Shaping an antibody Fv against a DapH/DapD/GlmU-related protein

A phenylalanine stands out from one strand of our target, a DapH/DapD/GlmU-related protein from Anaerococcus, and loops from both antibody chains gather around it. Every structure and binding outcome here is a computational prediction, and nothing comes from an assay.

Target: MEYAYPINVGDNVWIGAGVTINPGVSIGENSVIGSSSVVTKDIPANSLAFGNPCRVIRKITEDDKLTNYNR

Starting Fv: VH: EVQLVESGGGLVQPGGSLRLSCAASGFTLSDFMIHWVRQAPGKGLEWVASIFTDVNFTSYADSVKGRFTISADTSKNTAYLQMNSLRAEDTAVYYCARTNLYYDPYSPRIDGMDYWGQGTLVTVSS VL: DIQMTQSPSSLSASVGDRVTITCRASQSLYSVLAWYQQKPGKAPKLLIYSAKNLYSGVPSRFSGSRSGTDFTLTISSLQPEDFATYYCQQLDLVSMLNTFGQGTKVEIK

Modelled complex:
């Protein structure tokens, strides 16, 4: 019998296709997880992360965002 | 001196296979995302595949998925593109290039493709 | 599906003209964007990275800017050596896919 540990995802997190998130992992707000990643450890807020195992590459900045707000 | 040198291009029949090499020097290949970008005669640039060995990452354009495999041998500081089931539309000059997505507070990291090889021509023709 | 729509496909201009090339990204929320120059028979050269940063050794007449998903390369005063084809490129940070624009051929009149 295996325990189910919760996965916690903060606000405004973007997750690519084919991402696997291990039980018990938390992903901080405003983070971007690249496609095909395997998330085995907590991801801090405002992070760009990807890979297998998923690693934080750098912080997400305003220059990375392409949100199309009404101008 | 940072350098990328492609090799392995040539003439091949439809349905055939080729393996391209991208030999890197002046930097550690595993610290960078390495790309294959192709350009058909008279056409624009088309991204083909990427590898980032430091995080065990690969990605492919839809047009080549299932037929091409990108890989690297870090001991030889070399990336490869195995091309199977080649088609006439795969005819192109194939470039390799690098990007750095990491941040280094002592110098800005360049997250565009800052170094390219000279290209190697692949011709798929019956 | 991520697309880069680059315009115009070609233009002719005189030395000294201000030239503007535009790319529009579709269906992307986070990306890194670059501009490249390519002359016939040569590999592309990086001009602008992260949408607005001038790459080392590139003349200051080149600049990049962004407004939402619209990206602009500007040549403030076109020189004879600027005859080339220009490409935008993005890496979408969610999908991890790269996309090039179709290219803009700049001809010196």
């Amino acid at each position: 019998m295996e325990y189910a540990y919760p996965i916690n995802v903060g606000d405004n997190v973007w997750i690519g296709a084919g991402v696997t998130i291990n039980p018990g992992v938390s992903i901080g707000e405003n983070s971007v997880i690249g496609s095909s990643s395997v998330v085995t450890k907590d991801i801090p807020a405002n992070s760009l992360a990807f890979g297998n195992p998923c690693r934080v590459i750098r912080k997400i900045t305003e220059d990375d965002k392409l949100t199309n707000y009404n101008r | 001196e940072v350098q990328l040198v492609e090799s392995g291009g040539g003439l091949v029949q439809p349905g055939g296979s080729l393996r391209l090499s991208c030999a890197a020097s002046g930097f550690t290949l595993s610290d960078f995302m390495i790309h294959w970008v192709r350009q058909a005669p008279g056409k624009g640039l088309e991204w083909v595949a990427s590898i980032f060995t430091d995080v065990n990452f690969t990605s492919y354009a839809d047009s080549v998925k299932g037929r091409f495999t990108i890989s690297a041998d870090t001991s030889k500081n070399t990336a490869y593109l195995q091309m199977n089931s080649l088609r006439a539309e795969d005819t192109a000059v194939y470039y390799c290039a690098r990007t750095n997505l990491y941040y280094d507070p002592y110098s800005p990291r360049i997250d565009g493709m800052d170094y390219w090889g000279q290209g190697t021509l692949v011709t798929v023709s019956s | 599906d991520i697309q880069m729509t680059q315009s115009p496909s070609s233009l002719s201009a005189s030395v000294g003209d201000r030239v503007t090339i535009t790319c529009r990204a579709s269906q992307s929320l986070y990306s890194v964007l670059a501009w490249y120059q390519q002359k016939p028979g040569k590999a592309p050269k990086l001009l602008i990275y992260s949408a607005k940063n001038l790459y080392s050794g590139v003349p200051s007449r080149f600049s990049g800017s962004r407004s939402g998903t619209d990206f602009t390369l500007t040549i403030s005063s076109l020189q004879p050596e600027d005859f080339a084809t220009y490409y935008c490129q993005q890496l979408d940070l969610v999908s991890m896919l790269n996309t090039f624009g179709q290219g803009t051929k700049v001809e010196i009149k």

Numbering is sequential along each chain. Antibody residues carry VH or VL, and unlabelled residues belong to the target. That phenylalanine is F50. VH CDR-H2 covers it and reaches N52 and R55, while CDR-H3 lies along I57 and R58. VL CDR-L1 meets W14 and the stretch from D64 to L66, and CDR-L3 touches S35 and L48. Each step is compared with the parent, the best design so far.

Q: VH V55 in CDR-H2 rests against F50, G51 and R55, and VH D111 in CDR-H3 grazes R58. Should we expect VH V55T with VH D111V to boost binding?

A: No, a large decline is predicted. The threonine keeps a backbone hydrogen bond with N52 and contact with R55, but loses F50 and G51. VH V111 finds no steady partner. A hydroxyl may suit the surface around F50 poorly, though either substitution could be responsible.

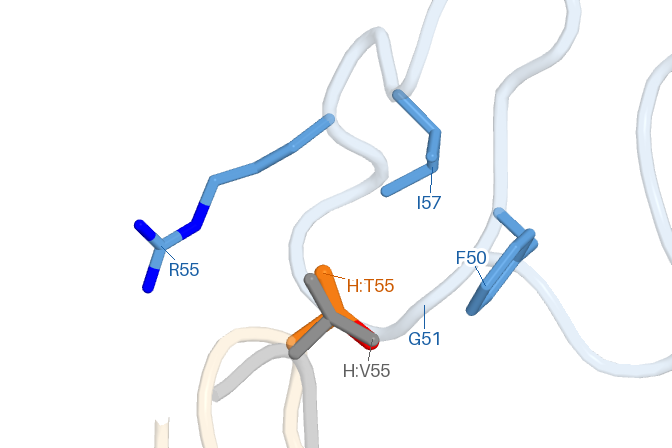
VH V55T, with the old side chain gray, the new one orange, and target F50, G51, R55 and I57 blue. The close-ups each come from a single predicted structure, whose polar contacts are dashed; some don't hold up in repeat predictions, and the text doesn't count them.

Q: In CDR-H2, VH D54 forms a salt bridge with R55, VH N56 hydrogen-bonds to the N52 backbone, and VH F57 leans on F50. In CDR-L1, VL S31 shares a backbone hydrogen bond with D64. What would you anticipate from VH D54N, VH N56S, VH F57E and VL S31N?

A: A steep decline in predicted binding. The variant cannot be placed reliably, so its contacts are unknown. Neutralizing the partner of R55 while putting a charge beside F50 is a plausible cause.

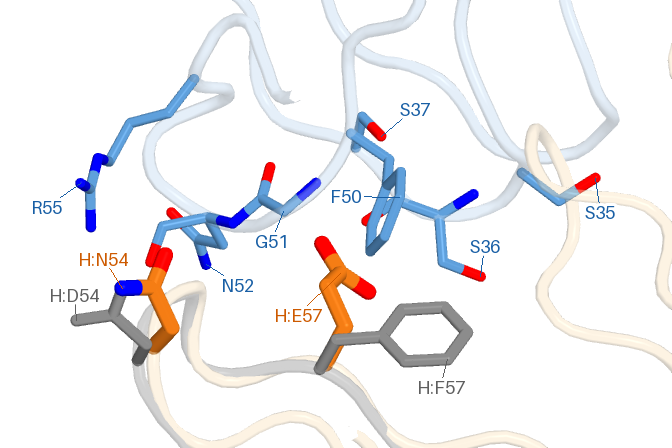
VH D54N and VH F57E, overlaid on the parent's pose, near target F50, N52 and R55.

Q: VL Y30 in CDR-L1 sits among target W14, V32, I60, D64 and K65. True or false: the VL Y30F variant and the parent bind about equally?

A: False. The variant is predicted to bind better and becomes the parent. The ring keeps those neighbours except D64, and VL M96 gains contact with L48. Only a hydroxyl has gone, so this largely nonpolar patch probably prefers a ring with no polar group to bury.

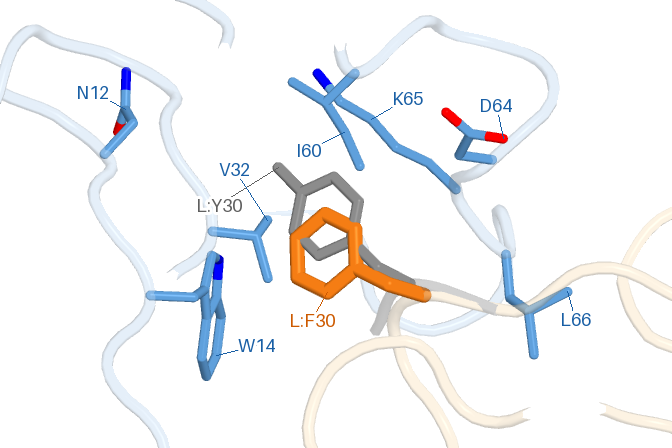
VL Y30F among target W14, V32, I60, D64 and K65.

Q: VL V32 in CDR-L1 brushes R58 and D64, and VL L93 in CDR-L3 lies against L48 and D64. Rate VL V32N with VL L93E: helps, hurts, or neutral?

A: It hurts predicted binding badly. The glutamate keeps L48 and forms a salt bridge with R58, but the asparagine holds nothing steadily. VL F30 loses W14 and K65, and VL S31 loses its bond with D64. An acid near D64 may unsettle CDR-L1 by more than the new bridge repays.

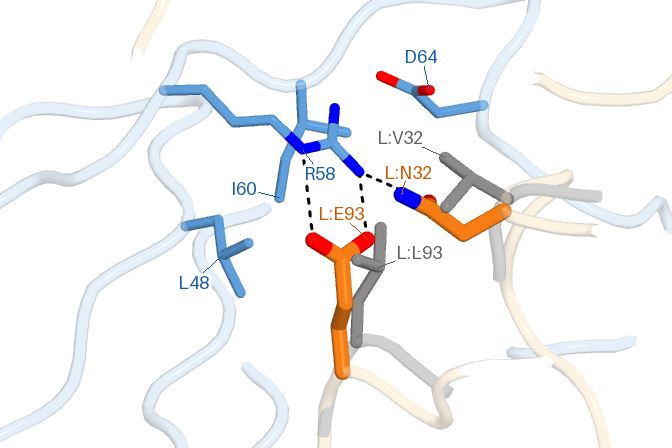
VL L93E and VL V32N beside target L48, R58, I60 and D64.

Q: VH N56 bonds to the N52 backbone. VL L29 in CDR-L1 touches W14 and Y69 and shares a backbone hydrogen bond with L66. Should we expect a boost from VH N56R with VL L29I?

A: No, expect a decline. Both hydrogen bonds survive, and the isoleucine keeps W14, but it leaves Y69, and VL M96 leaves L48. These small shifts do not reveal which substitution is costly.

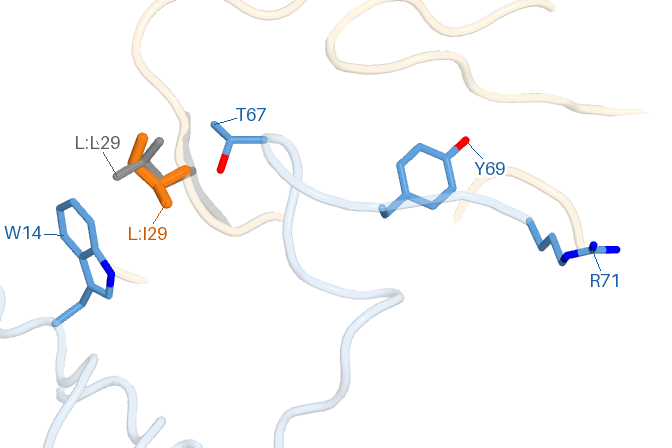
VL L29I with target W14, T67, Y69 and R71.

Q: VH L101 in CDR-H3 presses on F50, and VL L93 on L48 and D64. If you tried VH L101D with VL L93V, what would you anticipate?

A: A large predicted decline. The aspartate has no lasting contact, and the valine reaches only L48. VH V55 also loses F50, VH Y102 loses I57, and VL S31 loses its bond with D64. Charging one leucine site and shortening the other likely loosens both chains.

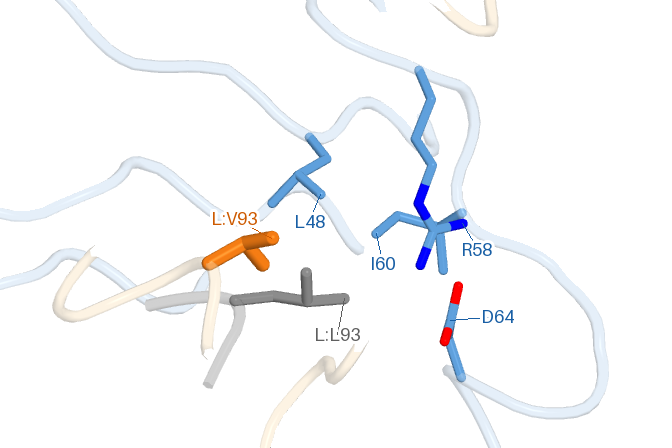
VL L93V near target L48, R58, I60 and D64.

Q: VH V55 and VH F57 flank F50, VH R109 in CDR-H3 lies against the like-charged R58, and VL L93 meets L48 and D64. True or false: VH V55F, VH F57P, VH R109W and VL L93R together leave binding about equal?

A: False. Computed binding is far worse, and no dependable arrangement of the complex emerges. Extra bulk and a proline may distort CDR-H2, and arginine may fit poorly by L48, but there are no contacts to confirm either idea.

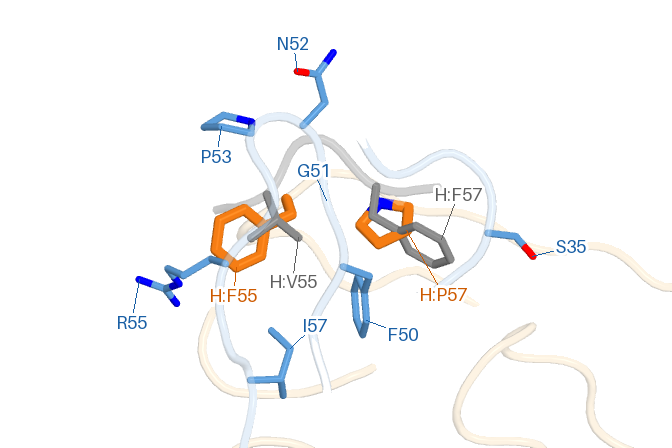
VH V55F and VH F57P, overlaid on the parent's pose, near target F50, G51, N52 and R55.

Q: VL L29 and VL F30 both touch W14, and the latter also reaches target V32, I60 and K65. Does VL L29W with VL F30S help, hurt, or do neither?

A: It hurts greatly in the prediction. The tryptophan touches W14 and Y69 but lacks the backbone bond with L66, and the serine only skims target V32 and D64. Bulk next door apparently cannot replace the missing ring.

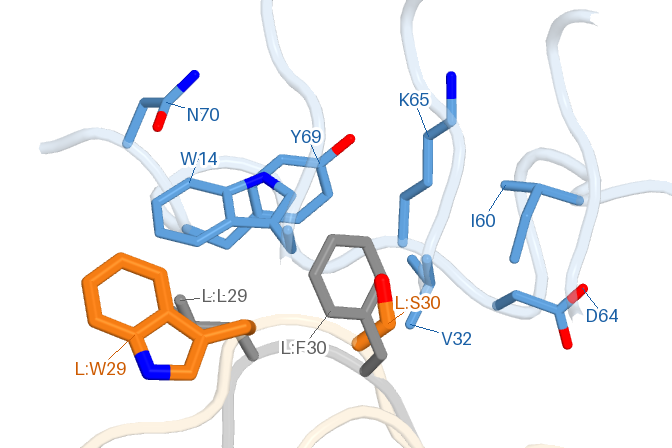
VL L29W and VL F30S with target W14, V32, I60, D64 and Y69.

Q: VH F52 in CDR-H2 contacts F50, and VH D54 pairs with R55. In CDR-L1, VL S28 grazes L66, and VL L29 touches W14 and Y69. Should VH F52L, VH D54T, VL S28T and VL L29I boost binding?

A: No, expect a sharp decline. VH L52 still meets F50, VL T28 stays peripheral, and VL I29 keeps W14 but not Y69. VH T54 hardly reaches R55, which makes the lost salt bridge a reasonable suspect.

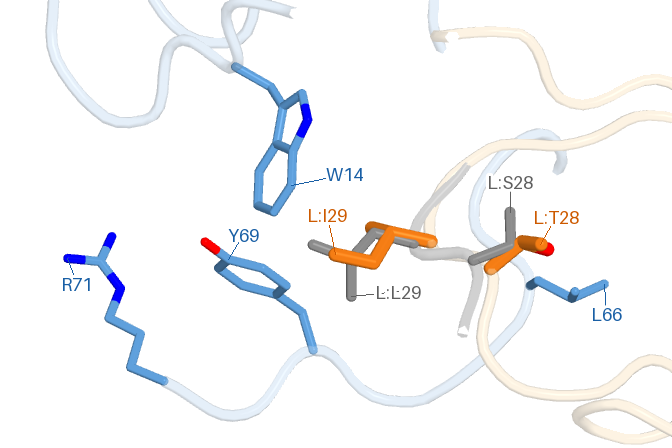
VL L29I and VL S28T near target W14, L66 and Y69.

Q: VH D54 pairs with R55, VH L101 covers F50, and the backbones of VL L29 and VL S31 bond with L66 and D64 respectively. What do you anticipate from VH D54G, VH L101I, VL L29V and VL S31D?

A: Much weaker modelled binding. Both backbone bonds persist and VL D31 adds contact with L66, but the glycine abandons R55 and VH I101 shifts from F50 to I57. Those VH losses may dominate, although nothing here isolates them.

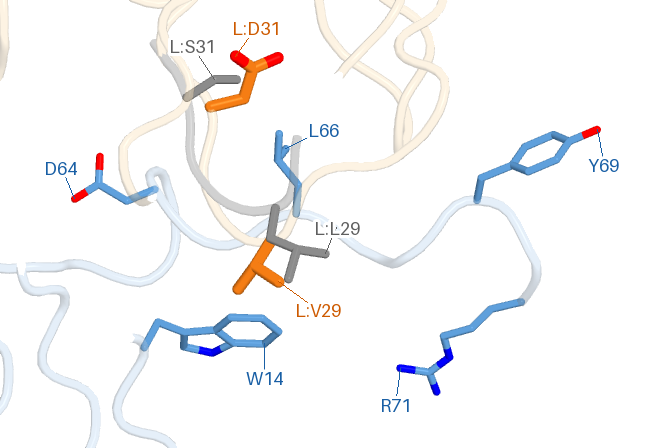
VL L29V and VL S31D beside target W14, D64, L66 and Y69.

Q: VH Y103 in CDR-H3 shares a backbone hydrogen bond with I57 and rests on R58, while VL L93 touches L48 and D64. True or false: VH Y103I with VL L93T binds about as well as the parent?

A: False. It is predicted to bind far worse. The isoleucine keeps R58 without the I57 bond, and the threonine keeps L48 without D64. Branching close to the backbone may fit one or both sites poorly.

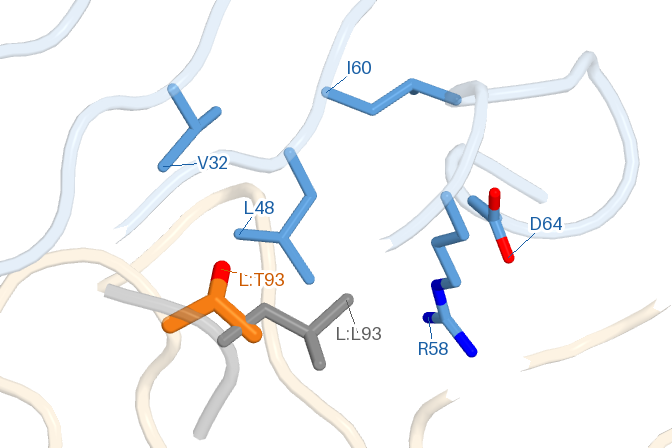
VL L93T among target V32, L48, R58, I60 and D64.

Q: VH F57 lies on F50 and VH R109 on R58. VL S28 brushes L66, and VL V32 brushes R58 and D64. How would you rate VH F57W, VH R109I, VL S28T and VL V32S?

A: They hurt predicted binding. The tryptophan keeps F50 and adds S35 and S36, the isoleucine keeps R58, and the threonine still brushes L66. The serine loses steady contact, and VL M96 leaves L48. The contacts offer no clear explanation.

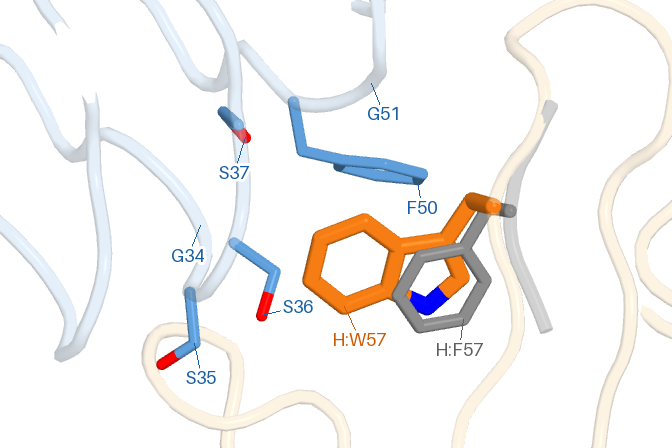
VH F57W with target S35, S36, F50 and G51.

Q: VL L29 touches W14 and Y69 and bonds with the L66 backbone, while VL S31 bonds with the D64 backbone. Should we expect VL L29I with VL S31A to boost binding?

A: Yes, a boost is predicted, and both substitutions pass into the parent. The backbone bonds hold, and the isoleucine keeps W14 while leaving Y69. The alanine settles against L66, VL F30 regains D64, and VL M96 trades L48 for G34. A methyl group plausibly suits L66 better than a hydroxyl does. Still, VL L29I has also appeared in weaker variants, and neither substitution is tested alone.

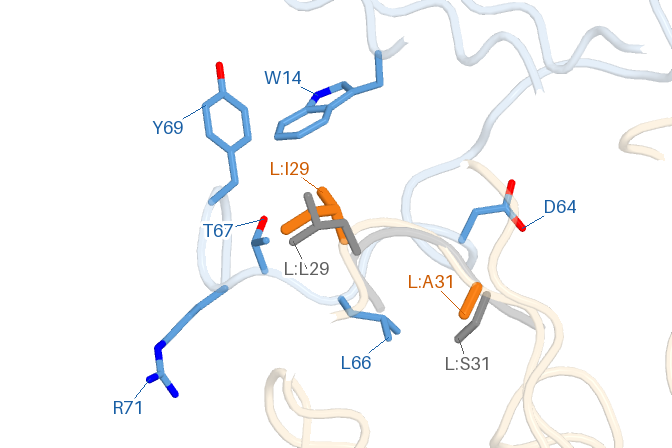
VL L29I and VL S31A near target W14, D64, L66 and Y69.

Q: In CDR-H3, VH Y102 rests on I57, while VH Y106 and VH S107 have no steady target partner. VL V32 grazes R58 and D64. What would you anticipate from VH Y102E, VH Y106D, VH S107T and VL V32I?

A: A predicted improvement, and this variant becomes the parent. The glutamate keeps I57 and forms a salt bridge with R55. VH D106 and VH T107 stay off the target, and VL I32 still touches only lightly. VH Y103 gains a backbone bond with I57, while VH D54 loses one to R55. A second acid for R55 is an appealing explanation, but the credit belongs to the set.

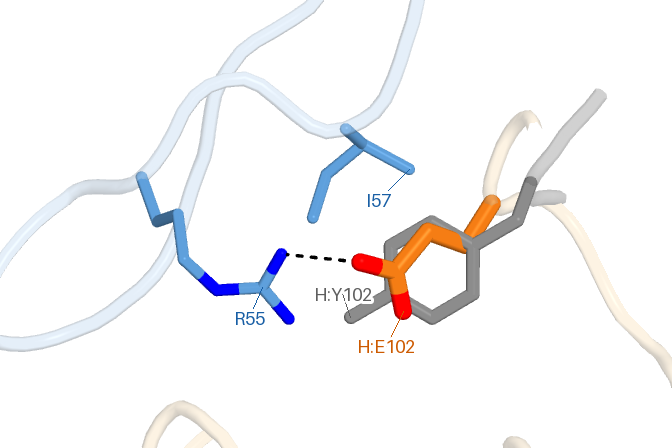
VH Y102E beside target R55 and I57.

Q: VH Y103 bonds with the I57 backbone and leans on R58, and VL L93 contacts L48 and D64. True or false: VH Y103F with VL L93M binds about as well as the parent?

A: False. Predicted binding is far worse. The phenylalanine keeps the I57 bond but leaves R58, and the methionine keeps both neighbours. VH D111 and VL I32 engage R58, while VH E102 loses I57, VL F30 loses D64, and VL R66 loses its bond to D63. Even conservative substitutions seem able to shift the fit of both chains.

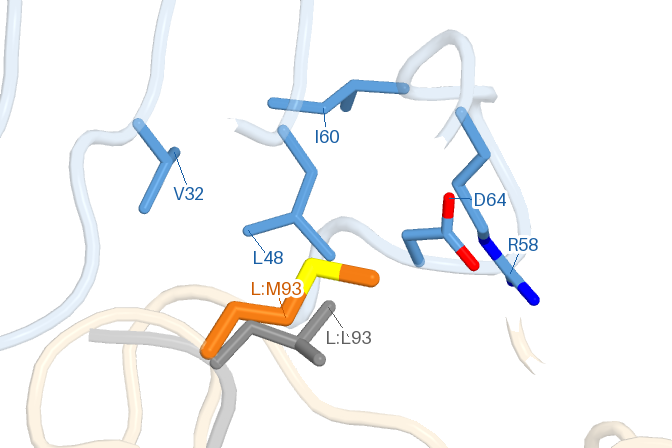
VL L93M among target V32, L48, R58, I60 and D64.

The best design overall carries VH Y102E, VH Y106D, VH S107T, VL L29I, VL Y30F, VL S31A and VL V32I. It is predicted to bind far better than the starting Fv, with a confidently modelled interface.

Final Fv: VH: EVQLVESGGGLVQPGGSLRLSCAASGFTLSDFMIHWVRQAPGKGLEWVASIFTDVNFTSYADSVKGRFTISADTSKNTAYLQMNSLRAEDTAVYYCARTNLEYDPDTPRIDGMDYWGQGTLVTVSS VL: DIQMTQSPSSLSASVGDRVTITCRASQSIFAILAWYQQKPGKAPKLLIYSAKNLYSGVPSRFSGSRSGTDFTLTISSLQPEDFATYYCQQLDLVSMLNTFGQGTKVEIK

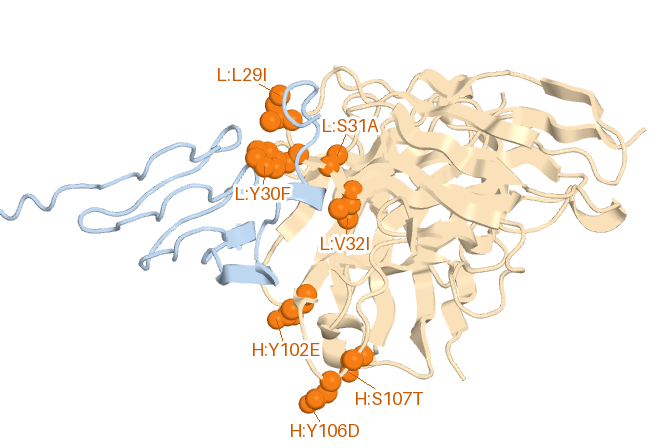
The final complex, with the target pale blue, the Fv pale orange, and side chains that differ from the start as orange spheres.

What, then, does this target want? The predictions favor a nonpolar collar around F50, supplied by VH M33, VH F52, VH V55, VH F57, VH L101 and VL M96. They favor acids facing R55, at VH D54 and VH E102, with VH Y103 lying along I57 and R58.

Around W14 and L66, they favor an aliphatic side chain at VL 29, phenylalanine at VL 30 and a small alanine at VL 31. Framework residues VL R66, VL T69 and VL F71 also cover L66, and VL K52 pairs with D63. The favored design keeps its backbone hydrogen bonds with S35, N52, I57, D64 and L66.

The predictions discourage polar or charged replacements in the F50 collar, removing the acid of VH D54, losing the ring at VL 30, and replacing VL L93, even with methionine. These cautions all come from combined substitutions, and only the preference for phenylalanine over tyrosine at VL 30 rests on a single change.